# A minibinder for a bacterial cyclophilin-like domain

A loop proline, with a glutamate next to it, marks this site on the target, a bacterial cyclophilin-like domain-containing protein. All structures and binding changes described here come from computer prediction, not from laboratory measurement.

Target sequence: MFMRPIYLLPLMLVSFSLFARSGCKEENNKSAKLMEESTKLKITVGSSIFAATLYNNASATAFKAQLPMTIEMSELNDNEKFFALPENLPTNASNPGTIQAGDIMLYGNSTLVLFYKSFPTSYNYTRLGKIANPSGLAAALGSGGVTVTFEID

Starting binder: MTLTVSNDKNTYIFTILSVEKVGENYYARIKATRVSDGKVLQVPRMQYRPGVAEIEKKFRKALLSALGMTEELQKKYWKSFKALLLAEVAKQ

Backbone model:
């Protein structure tokens, strides 16, 4: 007669379906306020296409402004691909607890990270977005360096 | 406009896709096509401000370092690339 004895928390990515908010756009370095609808991305890896969504925050807005891009991403830790962006982005780093496959994050102020496995972490990241359905993402990305296209859908 | 750039492993053709003025900055979109197989890379949109040495250095490094260019090769190609970029800026 026990409540769940094991952490079977569905550590799902926070999906934000944000509705348009009436109001003026303003610069906000520490914004917890969401003033824009989420942006849809198309992520292409070889012949595979993954639908993703950018969160509505200053960091994701700055990342969006750099798109489209077709970049060579490097492998790290058998769970992520990364790329050093040419410019620093705004940050609001926190510990997500558990990374989910499909998470798109910023490490430090300029390292773009695309995660393709789920695992707990002690590191801080700024959230940028996520792939809605990461099925097949790991296989498409493969074990080494990989060309990835990020573009607004 | 194009510029051919090489290191000891690869040759790339850089194409300036666009230059847009926003305030005092220009933003350039550039692709690089690898000559050996036609593979296309499109670098993130990059800020450029003519005559501001720190911005020009960042632009040069972002464009050329991602292709494995040494500092010497970056300096070699930068003058030619900057001339093309300034021609596009002058159209704004």
């Amino acid at each position: 007669m026990f409540m769940r004895p094991i952490y079977l928390l569905p550590l799902m990515l926070v999906s934000f379906s944000l509705f348009a908010r009436s109001g003026c756009k303003e610069e906000n370095n520490k914004s917890a306020k969401l003033m824009e609808e989420s942006t849809k991305l198309k992520i292409t890896v070889g012949s595979s296409i993954f639908a993703a969504t950018l969160y509505n925050n200053a960091s994701a807005t700055a990342f969006k402004a750099q798109l489209p891009m077709t970049i060579e991403m490097s492998e790290l830790n058998d769970n992520e691909k990364f790329f050093a962006l040419p410019e620093n982005l705004p940050t609001n780093a926190s510990n997500p607890g558990t990374i989910q496959a499909g998470d798109i994050m910023l490490y430090g102020n300029s390292t773009l990270v695309l995660f393709y496995k789920s695992f707990p972490t002690s590191y801080n990241y700024t959230r940028l977005g996520k792939i809605a359905n990461p099925s097949g993402l790991a296989a498409a990305l493969g074990s080494g360096g990989v060309t990835v296209t990020f573009e607004i859908d | 406009m194009t510029l051919t750039v090489s290191n000891d492993k690869n040759t790339y053709i850089f194409t300036i896709l666009s230059v847009e003025k926003v305030g005092e900055n220009y933003y350039a979109r550039i692709k690089a096509t690898r000559v050996s197989d036609g593979k296309v890379l499109q670098v993130p949109r990059m800020q450029y401000r003519p005559g501001v040495a720190e911005i020009e250095k960042k632009f040069r490094k972002a464009l050329l370092s991602a292709l494995g260019m040494t500092e010497e090769l970056q300096k070699k190609y930068w003058k030619s690339f900057k001339a093309l970029l300034l021609a596009e800026v002058a159209k704004q």

That proline, target Pro86, lies against binder Pro44, Met46 and Ala62. Nearby, the binder's fourth strand runs alongside target Thr70 to Glu72. Each variant edits binder residues in the template, meaning the best design so far.

## The Pro86 loop and its surroundings

What happens with lysine in place of Leu41 and glutamine in place of Pro44?

The variant ranks far worse, with no reliable pose. In the template, Leu41 rests on target Ile71 and Glu72, and Pro44 nestles among target Gln66, Met69, Phe83 and Pro86. Polar replacements probably suit these largely nonpolar contacts poorly, though either edit could be responsible.

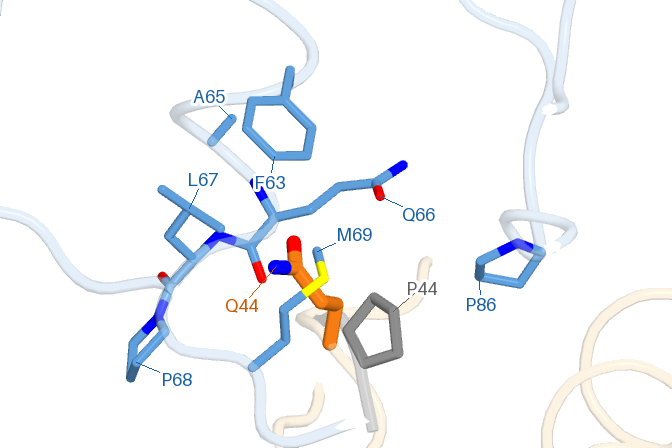
Glutamine (orange) in place of Pro44 (gray), overlaid on the template's pose, with target residues including Gln66, Met69 and Pro86 in blue. Throughout, dashed lines are the polar contacts of just the one model drawn; the text goes by what most predictions agree on, which may be fewer bonds.

How does glutamate fare in place of both Gln47 and Ala62?

Predicted binding is far weaker, and the binder's position becomes uncertain. The backbone of Gln47 ordinarily hydrogen-bonds to target Glu87, while Ala62 meets target Pro86. The new negative charges may repel Glu87, and the larger residue at 62 may crowd Pro86.

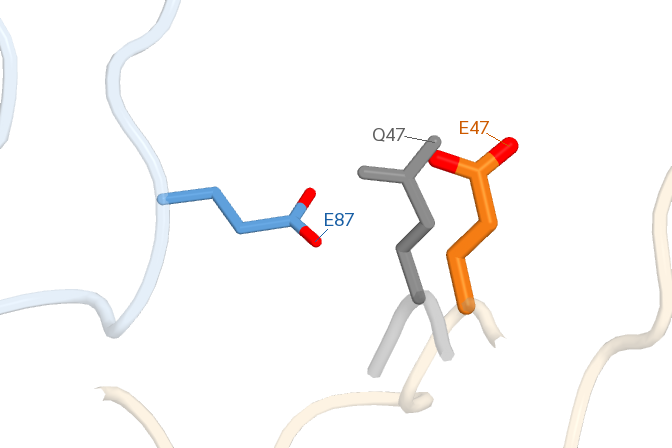
Glutamate in place of Gln47, overlaid on the template's pose beside target Glu87.

What about lysine in place of Glu54 and histidine in place of Tyr77?

This pair is computed to be highly unfavorable and yields no dependable pose. Neither original helix residue touches the target consistently, so the contacts do not explain the result.

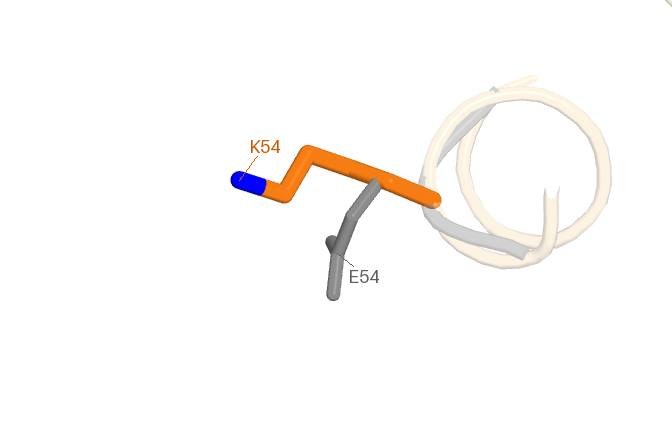
Lysine in place of Glu54, on the template's pose, with no target residue close enough to draw.

What follows from tyrosine in place of Val43 and arginine in place of Gln47?

The variant ranks far better and becomes the template. Where Gln47 offers a backbone hydrogen bond, Arg47 lies against target Glu87 and forms a salt bridge with it. Tyr43, like valine, only grazes target Pro68 and Met69, while target Ile71 trades its contact with binder Leu41 for one with Pro44. The charge pair is a plausible cause, but neither edit is tested alone.

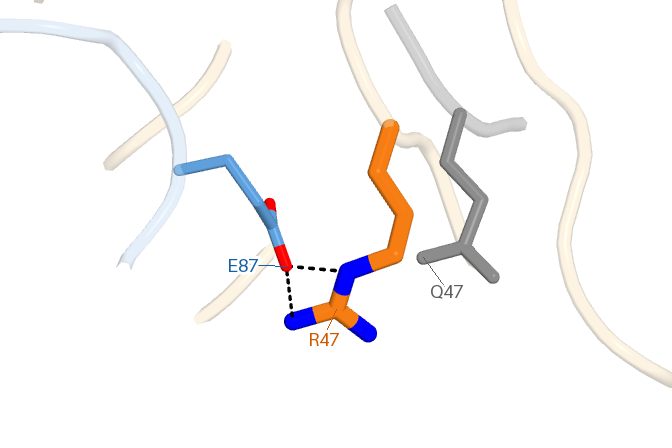
Arginine in place of Gln47, with target Glu87.

## The strand along Thr70 to Glu72

What do leucine in place of Val40 and glycine in place of Gln42 do?

They are predicted to weaken binding greatly, leaving no convincing pose. Val40 only brushes target Thr70, but Gln42 shares a backbone-to-backbone hydrogen bond with it. Glycine can make that bond too, yet its flexibility may loosen the strand.

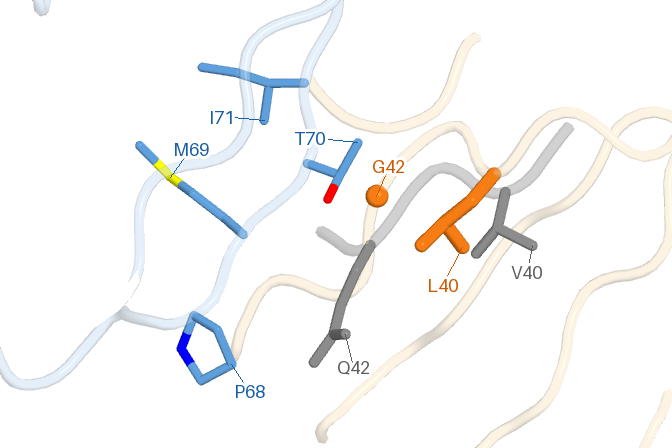
Leucine and glycine in place of Val40 and Gln42, on the template's pose beside target Pro68 to Ile71.

How does the binder respond to glutamine in place of Arg29 and proline in place of Leu41?

It ranks far worse and cannot be placed with confidence. In the template, Arg29 hydrogen-bonds to the backbone of target Ala65 and Leu67, and Leu41 leans on target Thr70 and Glu72. Glutamine has less reach than arginine, and proline, lacking an amide hydrogen, may distort the strand.

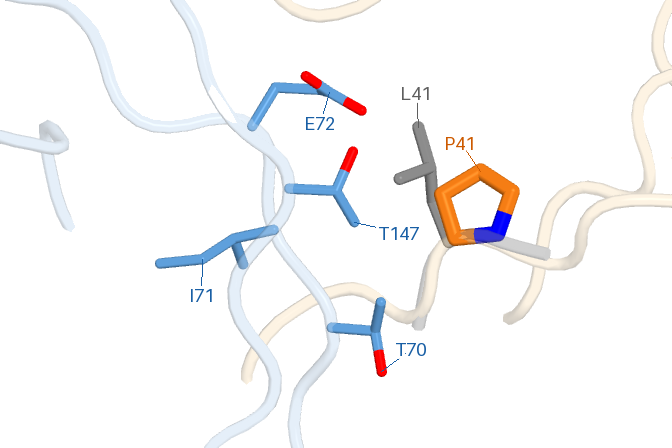
Proline in place of Leu41, on the template's pose near target Thr70, Ile71 and Glu72.

And arginine in place of Thr15, with tryptophan in place of Gln42?

This is a poorer predicted binder. Trp42 keeps the backbone bond and adds packing against target Met69 and Thr70, while binder Arg29 gains a hydrogen bond to the backbone of target Pro68. Position 15 has no lasting contact either way. The contacts leave the decline unexplained, and more of them need not mean a better design.

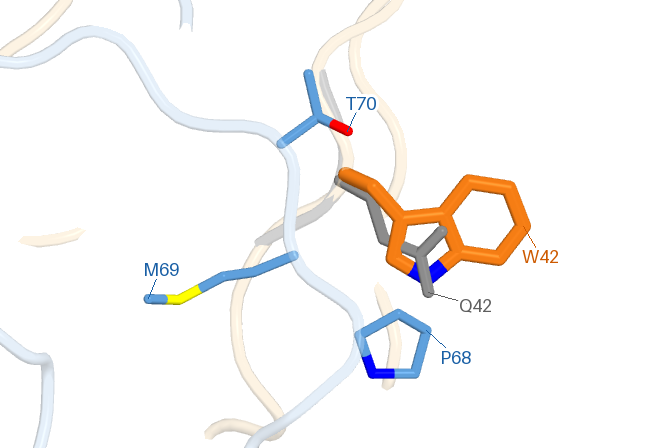
Tryptophan in place of Gln42, with target Pro68, Met69 and Thr70.

What comes of phenylalanine in place of Leu41 and glycine in place of Arg47?

Predicted binding is much weaker, and no trustworthy pose emerges. Glycine removes the side chain that pairs with target Glu87. The aromatic ring may also be too bulky for leucine's spot against target Thr70 and Glu72.

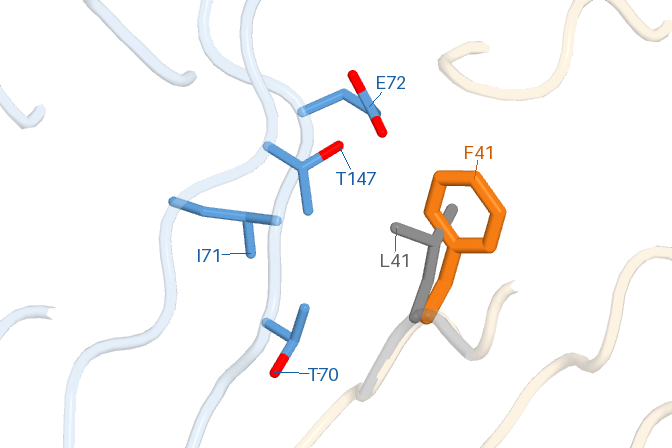
Phenylalanine in place of Leu41, on the template's pose near target Thr70, Ile71 and Glu72.

Where do glutamate in place of Lys39 and isoleucine in place of Leu41 leave the design?

It ranks worse. Glu39 still hydrogen-bonds to target Thr147, but lysine's salt bridge to target Glu72 gives way to neighboring negative charges, which probably repel. Ile41 keeps contact with Glu72 but loses target Thr70, which may add to the cost.

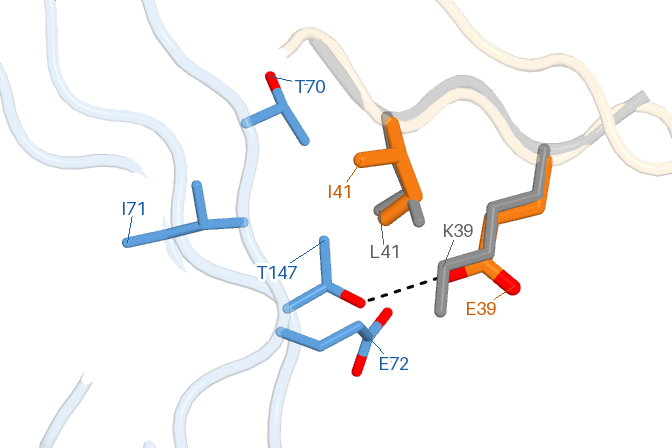
Glutamate and isoleucine in place of Lys39 and Leu41, with target Thr70 to Glu72 and Thr147.

## The strand and the loop facing Gln66

What is the effect of serine in place of Gln42 and methionine in place of Arg45?

The combination is computed to be very unfavorable. Ser42 retains the backbone bond to target Thr70, but Met45 loses arginine's packing and backbone bond with target Gln66 and merely skims target Pro86. Binder Lys39 also loses its salt bridge. New contacts elsewhere, including binder Lys58 with target Ser110, apparently do not compensate.

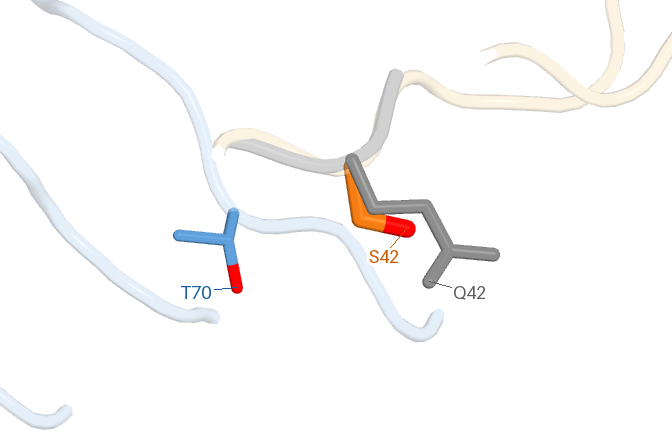
Serine in place of Gln42 beside target Thr70, with the template overlaid on the new pose.

How does lysine in place of Leu41 fare alongside isoleucine in place of Gln42?

The result is a far poorer predicted binder, in a different pose. The original contacts with target Thr70 and Glu72 disappear: Lys41 hydrogen-bonds to target Ser74, and Ile42 grazes target Phe82. Both variants containing Lys41 rank far worse, although each carries another edit.

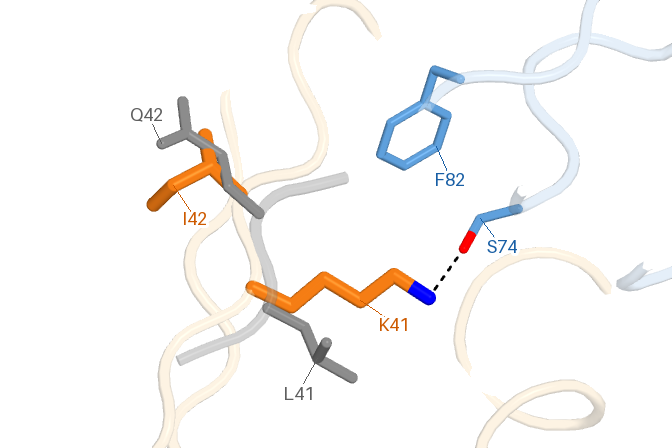
Lysine and isoleucine in place of Leu41 and Gln42, near target Ser74 and Phe82, with the template overlaid on the new pose.

What about glutamine in place of Lys39 and leucine in place of Pro44?

These edits are predicted to weaken binding sharply, and the pose is unresolved. Neutral glutamine cannot form the salt bridge to target Glu72. Leucine, though nonpolar, lacks the compact ring that may shape the binder's loop to fit target Met69, Ile71, Phe83 and Pro86.

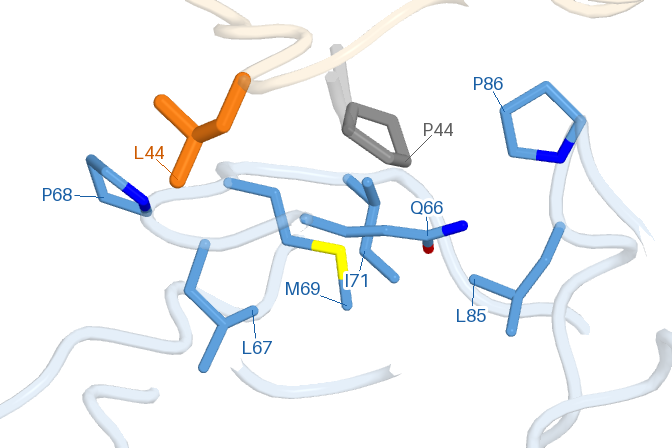
Leucine in place of Pro44, on the template's pose near target Gln66, Met69, Ile71 and Pro86.

## The supporting helices and sheet

What happens with leucine in place of Phe14 and proline in place of Ala66?

The variant ranks better, and both edits pass into the template. Neither position has a persistent target contact before or after, but binder Arg45 gains packing against target Ala65 and a hydrogen bond to its backbone. An indirect adjustment of the fold, from either edit, is a possible reason.

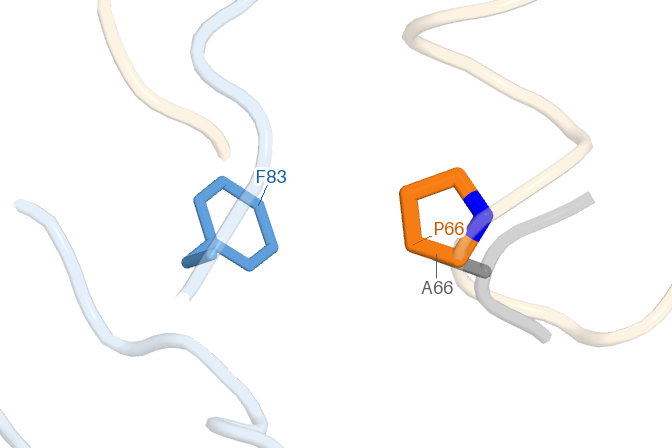
Proline in place of Ala66, with target Phe83.

How do glutamate in place of Ser65 and aspartate in place of Leu86 compare?

Predicted binding is about the same, so the template stays. Both helix positions lack steady target contact with either side chain, which may be why they tolerate charge.

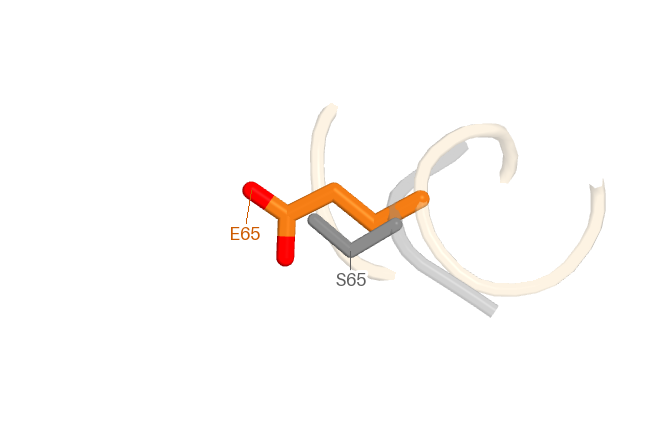
Glutamate in place of Ser65, with no target residue close enough to draw.

What results from threonine in place of Arg29 and glutamate in place of Gln42?

The variant ranks about level with the template, which is kept. Its pose differs, however. Thr29 brushes target Tyr107 and Tyr123, whereas Arg29 bonds to the backbone of target Leu67. Glu42 leaves target Thr70 to rest on target Tyr107 and Gly108, with hydrogen bonds to Asn109 and Thr111. The similar rank therefore does not show that the original interface tolerates these edits.

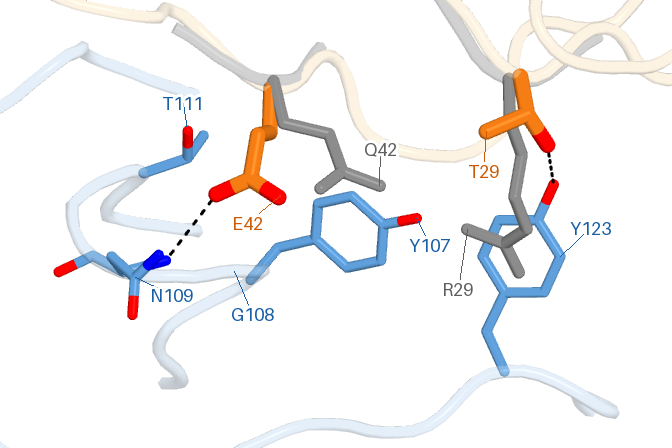
Threonine and glutamate in place of Arg29 and Gln42, near target Tyr107, Asn109 and Tyr123, with the template overlaid on the new pose.

## The whole interface

The best design carries tyrosine in place of Val43, arginine in place of Gln47, leucine in place of Phe14 and proline in place of Ala66. It ranks far better than the start, and its interface is predicted with confidence.

Its sequence: MTLTVSNDKNTYILTILSVEKVGENYYARIKATRVSDGKVLQYPRMRYRPGVAEIEKKFRKALLSPLGMTEELQKKYWKSFKALLLAEVAKQ

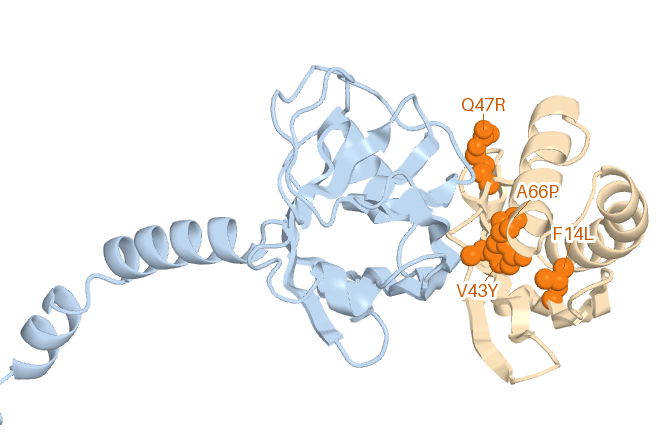
The final complex, with the target pale blue, the binder pale orange and side chains that differ from the start as orange spheres.

What does this target want from a binder?

The predictions favor a compact nonpolar center flanked by positive charges. Binder Pro44 sits among target Met69, Ile71, Phe83 and Pro86, with binder Met46 and the small Ala62 also covering Pro86. Binder Lys39 and Arg47 pair with target Glu72 and Glu87, respectively.

Backbone hydrogen bonds align the partners, joining binder Gln42 to target Thr70 and binder Arg45 to target Gln66. The long side chains of binder Arg29 and Arg45 reach the target backbone at Leu67 and Ala65, and binder Leu41 supplies moderate nonpolar bulk against target Thr70.

Because the edits come in pairs, single-position preferences remain inferences. The predictions disfavor acidic residues facing the target's glutamates, glycine or proline in the pairing strand, and replacement of binder Leu41, Pro44 or Arg45.